# Designing a nanobody against a plasmid stabilization system protein

The target is a plasmid stabilization system protein from Flavobacteriales.

Target sequence: MIIWNKRAENSLDKITNYIGKHFSQKEEDVFVIQVLETLTAIAEFPKAYPETKLLKGARKAVIHPHSTLFYRIDSKKKIRLLLFWDNRNNPRKLK

Starting nanobody, numbered sequentially rather than by an antibody scheme: DVQLVESGGGLVQPGGSLRLSCAASESISRNVLSAWYRQGPGEQRELVAVILRGGTIVYADSVKGRFTISRDNAKNMVYLLMSNLRPEDTAVYYCNRNNDPPWGQGTQVTVSS

The predicted pose of the binder on its target:
């Protein structure tokens, strides 16, 4: 089961809006498919992506060269999406 | 708890049409994405269509041009209009919002002559 934090919801919206505004519809479609494929992979293999020191207890999945998903395994059956990160942003905003 | 209820499935002949509905017990104003998935006999659940709150819509290649996803935020509904149905579209169809809590029971679509 995948649970979305509000920060994850809002950050995905910001990234998809950015791609749609500054690139093409095709690039936005590809990104959305990559997000869903990543979520499917995490649901099937929660530990498939490496742990990160940037957020305690979190793992990071690089979805796109400019976009990373941070998530946490809360329990055997609960995966929590923490945020989608634009890799061009200042790491201090991860807090 | 938010509950999702799929409806509108049934038995149809090839070439037929169905409209699936997804009701939620709570407002979908927080929906980043709303999706339809399907699971055929002995198969893994697969994406059919997704609509993002920003208006982006993506379809699986197998349903492009035949299926239409839409939403009505005022009625808290998500729809899947299926046209020109084929036997390979036979599956249990599930809606999902934000990939949140357990999948519902789904609605069975059977396409058979």
């Amino acid at each position: 089961m995948i649970i979305w934090n509000k920060r994850a919801e809002n950050s995905l919206d910001k990234i998809t809006n950015y791609i749609g505004k500054h690139f093409s519809q095709k690039e936005e479609d590809v990104f959305v498919i990559q997000v869903l494929e990543t979520l499917t992979a995490i649901a099937e293999f929660p530990k498939a992506y490496p742990e990160t020191k940037l957020l305690k207890g979190a793992r990071k999945a690089v979805i796109h060269p400019h976009s990373t998903l941070f998530y946490r395994i809360d329990s055997k059956k609960k995966i929590r999406l923490l945020l989608f990160w634009d890799n061009r942003n200042n790491p201090r905003k991860l807090k | 708890d938010v509950q999702l209820v799929e409806s509108g499935g049934g038995l149809v002949q090839p070439g037929g049409s169905l409209r699936l509905s997804c009701a939620a017990s709570e407002s979908i104003s927080r929906n980043v994405l709303s999706a339809w998935y399907r699971q055929g006999p002995g198969e893994q659940r697969e994406l059919v269509a997704v609509i993002l709150r920003g208006g982006t819509i993506v379809y699986a290649d197998s349903v492009k041009g035949r299926f239409t996803i839409s939403r009505d935020n005022a009625k808290n509904m998500v729809y899947l209009l299926m046209s020109n149905l084929r036997p390979e579209d036979t599956a249990v169809y599930y809606c999902n919002r934000n990939n949140d809590p357990p999948w519902g029971q789904g609605t069975q679509v059977t396409v058979s002559s």

All structures and binding effects described here are predicted by computation, not measured.

## CDR2 and the target's helices

Trial 1 changes the binder's CDR2 with Leu52Ser/Arg53Met. Leu52 rests against target Thr16 and Val32, while Arg53 hydrogen-bonds to target Asn10 and forms a salt bridge with Asp13. The modelled interface deteriorates, so the starting sequence remains the working design. Ser52 has no lasting partner, and Met53 only grazes target Glu9. Lost nonpolar contact, lost charge pairing or both may be responsible.

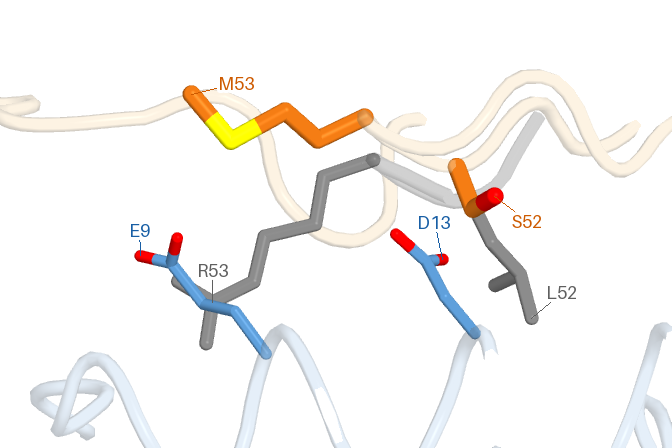
Leu52Ser/Arg53Met near target Glu9 and Asp13, with the old binder laid onto the new pose, old side chains gray, new ones orange and target residues blue. Throughout, dashed lines are the polar contacts of just the one model drawn; only those that persist from model to model count as bonds in the text.

Trial 2 is Leu52Thr/Pro101Leu. Leu52 lies against target Thr16 and Val32, whereas Pro101 in CDR3 makes no regular contact. The modelled interface deteriorates sharply. The variant cannot be placed reliably on the target, so there are no contacts to explain why.

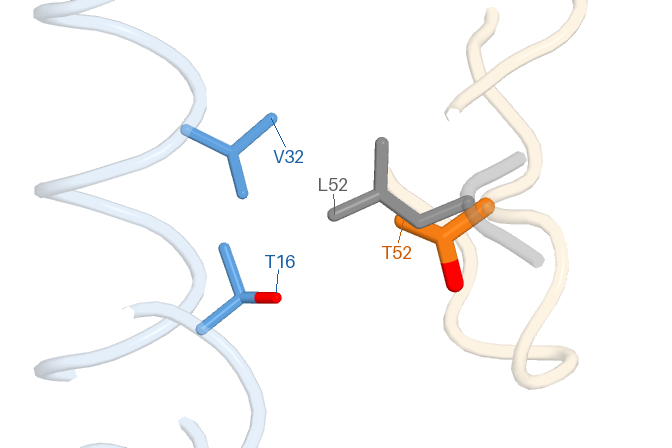
Leu52Thr near target Thr16 and Val32, with the variant laid onto the earlier design's pose.

Trial 3, Val50Leu/Pro102Arg, replaces a CDR2 valine that touches target Leu36 and a CDR3 proline with no consistent partner. The result is a deterioration of the modelled interface. The binder sits differently, with Leu50 scarcely reaching target Leu36 and Arg102 unengaged. Leucine may fit less well here, though the shifted pose makes the cause uncertain.

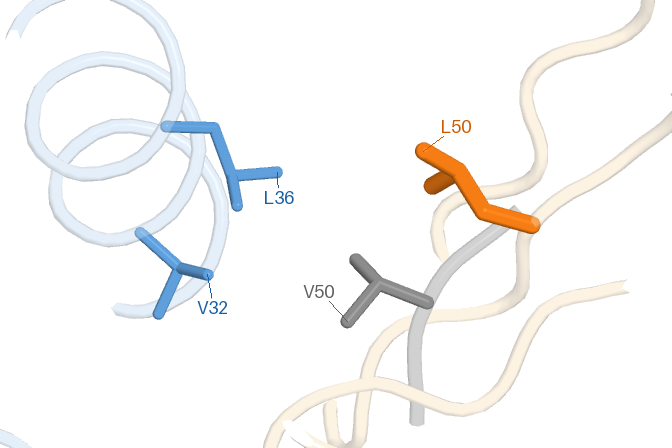
Val50Leu with target Val32 and Leu36.

## CDR1 and CDR2 around the hydrophobic patch

Trial 4 introduces Leu33Phe/Gly54Arg. Leu33 in CDR1 contacts target Trp4 and Leu36, and Gly54 in CDR2 just brushes target Asp13. The modelled interface improves greatly, and both changes enter the working design. Phe33 keeps the leucine's partners and adds target Leu12 and Val35. Arg54 lies along target Asp13, Thr16 and Asn17, with a hydrogen bond to Thr16 and a salt bridge to Glu28. The ring probably covers the hydrophobic patch more fully while the arginine complements the acidic surface nearby, but their contributions cannot be separated.

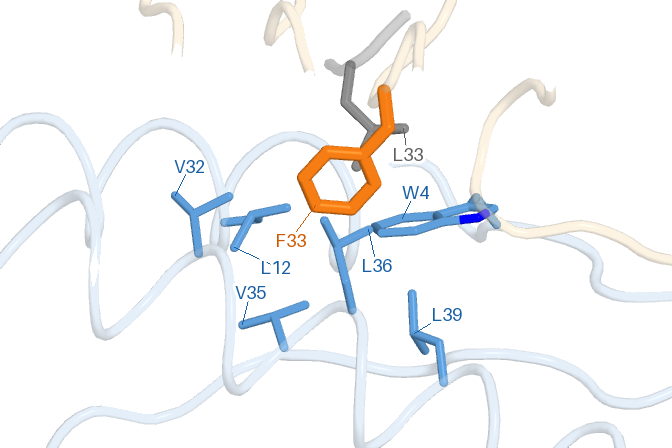
Leu33Phe among target Trp4, Leu12, Val35 and Leu36.

Trial 5, Phe33Trp/Val50Leu, enlarges two binder residues that share target Leu36. Phe33 also touches target Trp4, Leu12 and Val35. A large deterioration of the modelled interface follows. Both new residues retain the old partners, and binder Val32 gains target Leu12, but Arg54 loses target Asp13 and Thr16. Extra bulk over the patch may keep CDR2 from settling closely.

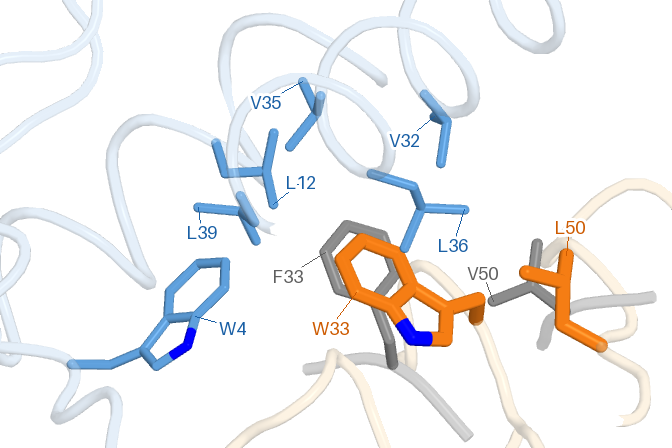
Phe33Trp/Val50Leu with target Trp4, Leu12, Val35 and Leu36.

In trial 6, Leu52Gly/Thr56Arg removes the side chain facing target Thr16 and Val32 and replaces a threonine hydrogen-bonded to target Glu28. The modelled interface deteriorates markedly. Arg56 forms salt bridges with target Glu28 and Asp29, yet Gly52 holds no contact, and Arg54 leaves target Thr16 while trading its packing on Asp13 for a salt bridge. New charge pairs apparently cannot replace the packing around binder position 52.

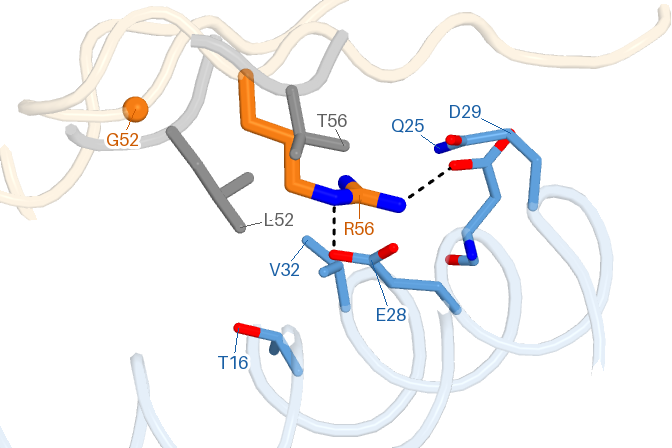
Leu52Gly/Thr56Arg with target Thr16, Glu28, Asp29 and Val32.

## CDR3 and the acidic rim

Trial 7 alters CDR3 with Asn99Val/Asp100Gln. Asn99 touches target Leu36 and Leu39 and hydrogen-bonds to Thr40 and the Leu36 backbone. Asp100 contacts target Met1 and Ile2, bonding to the latter's backbone. The modelled interface is essentially unchanged, and the working design stays. Val99 retains target Leu39, while Gln100 skims target Ile2 and Trp4. The lost hydrogen bonds may offer little net benefit, since polar groups must give up water to form them.

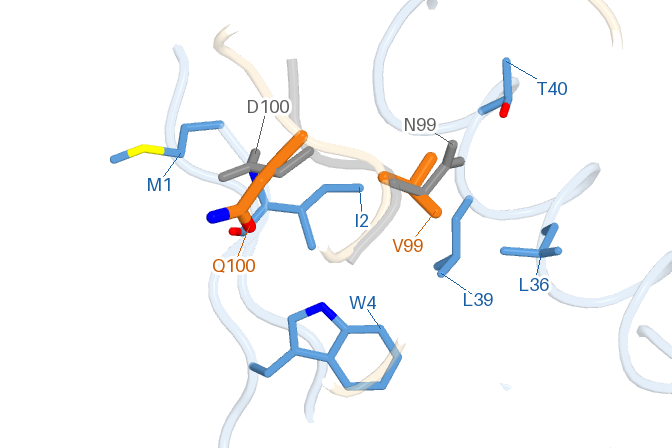
Asn99Val/Asp100Gln with target Met1, Ile2, Leu36, Leu39 and Thr40.

Trial 8 is Thr56Lys/Asn99Gly. Thr56 bonds to target Glu28, and Asn99 engages target Leu36, Leu39 and Thr40. The modelled interface improves, making this the working design. Lys56 forms salt bridges with target Glu28 and Asp29 and a hydrogen bond with Gln25. Gly99 only grazes target Ile2, and Phe33 exchanges target Leu12 and Val35 for Leu39. A positive charge plausibly suits the two adjacent acids, although glycine's flexibility may also help CDR3 settle.

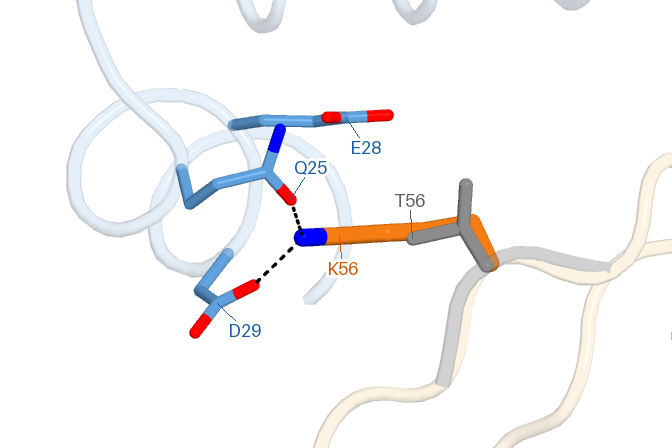
Thr56Lys beside target Gln25, Glu28 and Asp29.

Trial 9 brings in Arg54Lys/Tyr59Trp. Arg54 contacts target Thr16, Asn17 and Glu28, while Tyr59 hardly reaches target Ile33. With this pair the modelled interface deteriorates. Lys54 makes just a salt bridge to target Asp13, Trp59 finds no stable partner, and hydrogen bonds to target Gln25 and Trp4 disappear elsewhere. Lysine preserves the charge but may be unable to mimic arginine's broad, flat tip.

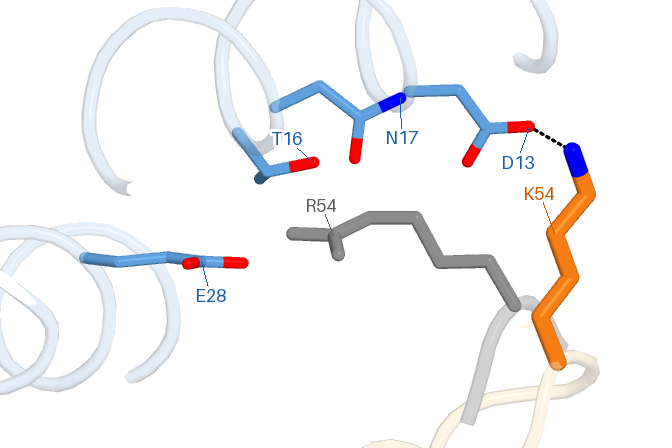
Arg54Lys with target Asp13, Thr16, Asn17 and Glu28.

## Around target Trp4

Trial 10, Val32Phe/Ala35Ser, lies in CDR1. Binder Val32 sits against target Trp4 and Glu9, and binder Ala35 lightly touches target Leu36. The modelled interface holds about level, and neither change is kept. Phe32 additionally reaches target Leu12 and Asp13, but Ser35 is unengaged, and CDR3 loses a hydrogen bond to target Trp4 and contact with Ala43. The gains and losses may cancel.

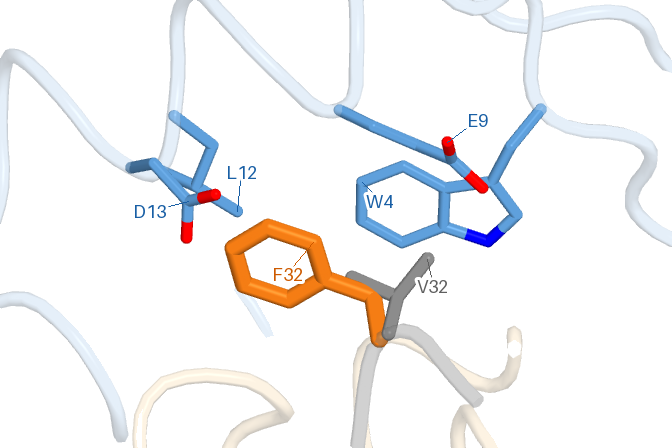
Val32Phe with target Trp4, Glu9, Leu12 and Asp13.

Trial 11 installs two tyrosines, Phe33Tyr/Arg53Tyr. Phe33 rests on target Trp4, Leu36 and Leu39. Arg53 pairs with target Glu9 and Asp13 and bonds to Asn10, though it lies near the target's positive Lys6. The modelled interface deteriorates severely. Tyr33 keeps the same neighbours, whereas Tyr53 touches only target Trp4. Losing the arginine's polar network is a likely cost, and placing a hydroxyl in the hydrophobic patch may be another.

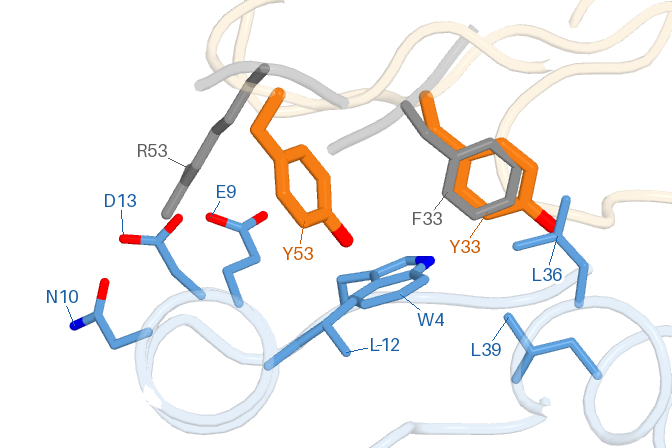
Phe33Tyr/Arg53Tyr with target Trp4, Glu9, Asn10, Asp13 and Leu36.

Trial 12 is Asn98Asp/Asp100Ala. Asn98 makes a backbone hydrogen bond with target Trp4, while Asp100 touches target Met1 and bonds to the Ile2 backbone. This pair improves the modelled interface and joins the working design. Asp98 hydrogen-bonds to target Trp4, and Ala100 nestles against target Ile2. Elsewhere, Arg30 gains a salt bridge to target Glu9, and binder Val32 and Phe33 both reach target Leu12, although contacts with target Leu39 and Ala43 lapse. A small nonpolar residue may suit the target's strand, or the benefit may come indirectly through CDR1.

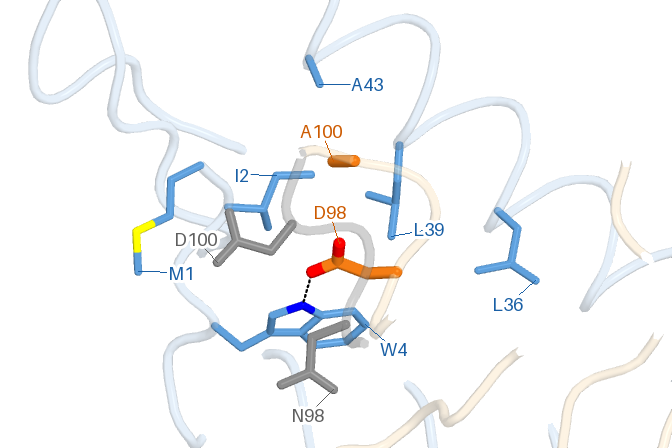
Asn98Asp/Asp100Ala with target Met1, Ile2 and Trp4.

## The hydrophobic centre and its polar borders

Trial 13 makes the changes Phe33Leu/Gly99Leu. Phe33 now covers target Trp4, Leu12, Val35 and Leu36, and Gly99 makes a backbone hydrogen bond to target Thr40. The modelled interface deteriorates. Leu33 reaches only target Trp4 and Leu36, while Leu99 trades the hydrogen bond for contact with target Ile2, Leu36 and Leu39. Added packing from CDR3 seems not to compensate for thinner coverage of the centre.

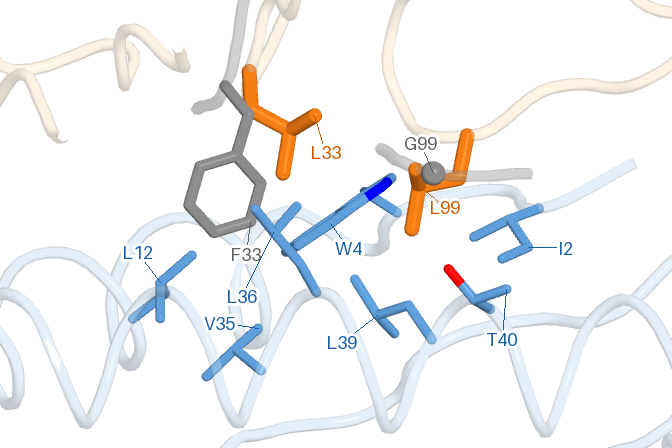
Phe33Leu/Gly99Leu with target Ile2, Trp4, Leu12, Leu36 and Leu39.

In trial 14, Leu52Phe/Arg53Asp replaces the leucine on target Thr16 and Val32 and the arginine that engages target Glu9, Asn10 and Asp13. The outcome is a deterioration in the modelled interface. Phe52 touches target Leu12 and Val32, Asp53 has no lasting contact, and Phe33 loses target Leu12 and Val35. The target's acids probably repel the aspartate, and the new ring may compete with Phe33 for space.

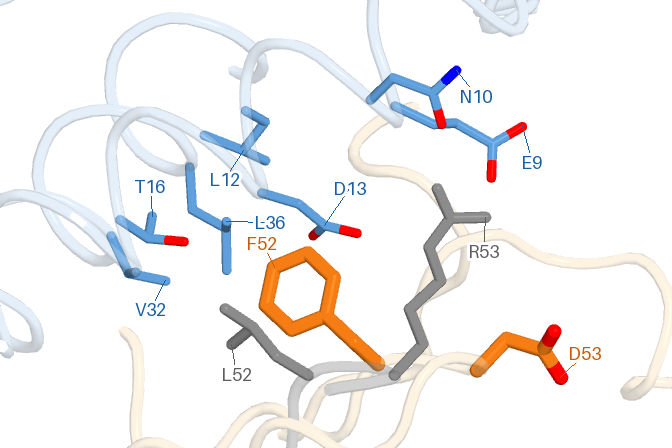
Leu52Phe/Arg53Asp with target Glu9, Leu12, Asp13, Thr16 and Val32.

Trial 15 is Phe33Asp/Lys56Asn. Phe33 lies on target Trp4, Leu12, Val35 and Leu36, and Lys56 engages target Glu28, Asp29 and the Gln25 backbone. Here the modelled interface deteriorates greatly. Asp33 disengages, Asn56 makes only a hydrogen bond to target Glu28, and CDR1 loses further contacts with target Glu9 and Leu12. A carboxylate is costly to bury among nonpolar residues, and the missing salt bridges probably add to the loss.

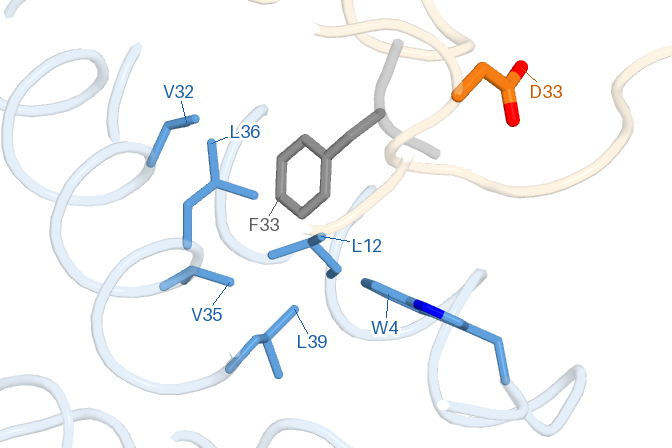
Phe33Asp among target Trp4, Leu12, Val35 and Leu36.

Trial 16 combines Arg30Asn/Gly99Tyr. Arg30 has a salt bridge to target Glu9, and Gly99 has its backbone bond to target Thr40. Together the changes make the modelled interface deteriorate. Asn30 has no regular partner, while Tyr99 lies against target Leu39, Thr40 and Ala43 and bonds to Thr40. Phe33 gains target Leu39 but loses Trp4 and Leu12. The lost charge pair and altered central packing may outweigh the tyrosine's contacts.

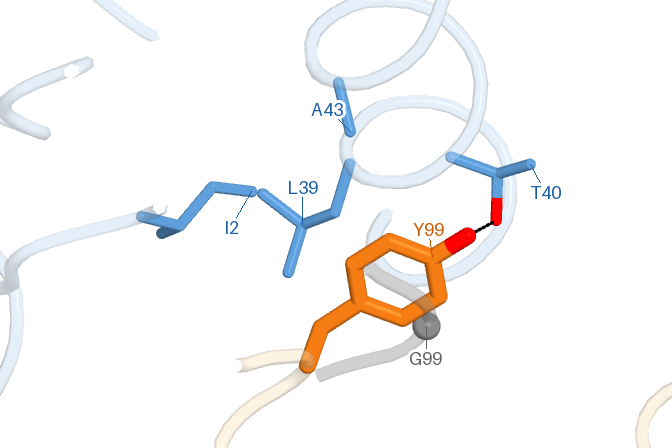
Gly99Tyr with target Ile2, Leu39, Thr40 and Ala43.

Trial 17, Val50Arg/Pro101Leu, replaces the valine on target Leu36 and a proline that skims target Met1, Ile2 and Ala43. The modelled interface deteriorates steeply. No reliable binding arrangement emerges, so contacts cannot explain the result. A long, charged side chain may be ill suited beside target Leu36, but Pro101Leu occurs in both variants that could not be placed and may itself disturb CDR3.

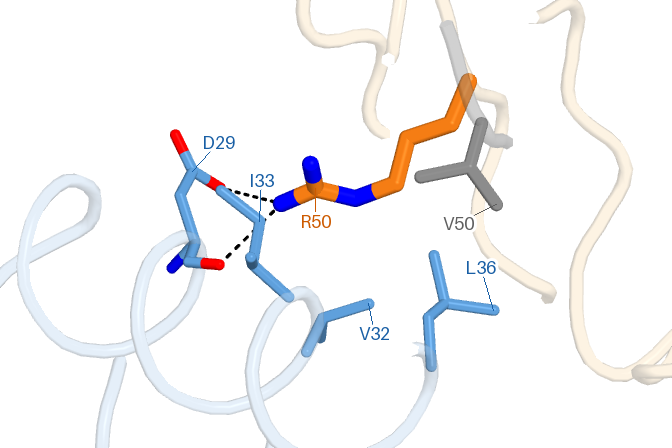
Val50Arg with target Asp29, Val32, Ile33 and Leu36.

Trial 18 introduces Arg53Gln/Gly99Glu. Arg53 bridges target Glu9 and Asp13 and bonds to Asn10, while Gly99 bonds to target Thr40. There is a large deterioration in the modelled interface. Gln53 merely brushes target Glu9, Glu99 contacts target Met1, and CDR1 loses target Leu12 and Val35. Neutral glutamine cannot form the salt bridges, and a more negative binder probably matches this acidic face less well.

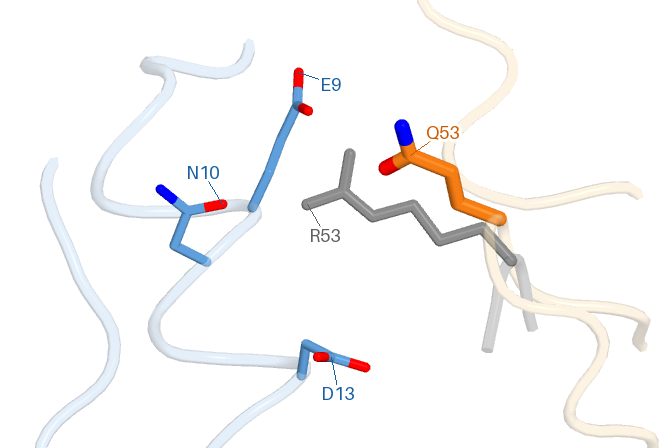
Arg53Gln beside target Glu9, Asn10 and Asp13.

Trial 19 is Arg53Tyr/Lys56Arg. Arg53 engages target Glu9, Asn10 and Asp13, and Lys56 meets target Gln25, Glu28 and Asp29. The modelled interface deteriorates. Arg56 reproduces the lysine's contacts, but Tyr53 makes only glancing contact with target Glu9. This points to position 53 as the likelier cause, although the changes are not tested separately.

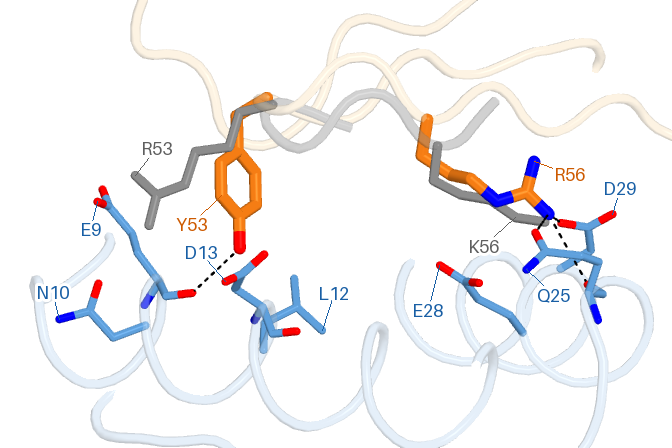
Arg53Tyr/Lys56Arg with target Glu9, Asp13, Gln25, Glu28 and Asp29.

## The whole interface

The best design overall is the working design from trial 12, carrying Leu33Phe/Gly54Arg/Thr56Lys/Asn98Asp/Asn99Gly/Asp100Ala. Its modelled interface is greatly improved over the start and is predicted with confidence.

Final sequence: DVQLVESGGGLVQPGGSLRLSCAASESISRNVFSAWYRQGPGEQRELVAVILRRGKIVYADSVKGRFTISRDNAKNMVYLLMSNLRPEDTAVYYCNRDGAPPWGQGTQVTVSS

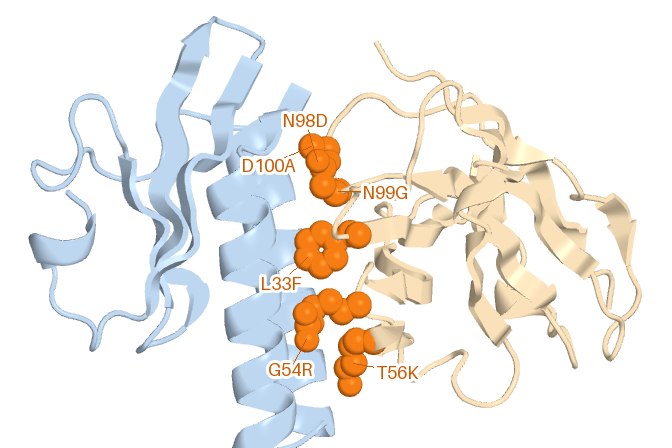
The final complex, with the target pale blue, the binder pale orange and side chains that differ from the start as orange spheres.

The predictions favor a closely fitted hydrophobic centre bordered by positive charges, although paired changes make each positional preference an inference. At the centre, they favor phenylalanine at binder position 33, covering target Trp4, Leu12, Val35 and Leu36, supported by binder Val50 and Leu52. Around it, they favor Arg30 facing target Glu9, Arg53 bridging target Glu9 and Asp13, Arg54 along target Asp13 and Asn17, and Lys56 between target Glu28 and Asp29. In CDR3, they favor Asp98 bonded to target Trp4, followed by the small Gly99 and Ala100.

The same predictions argue against shrinking, enlarging or charging binder residue 33, enlarging Val50, replacing Leu52 or removing the positive charge at position 53. Larger residues at position 99 and leucine at 101 also warrant caution. Extra contacts at the edge are not expected to strengthen binding when they come at the expense of central packing or the salt bridges around it.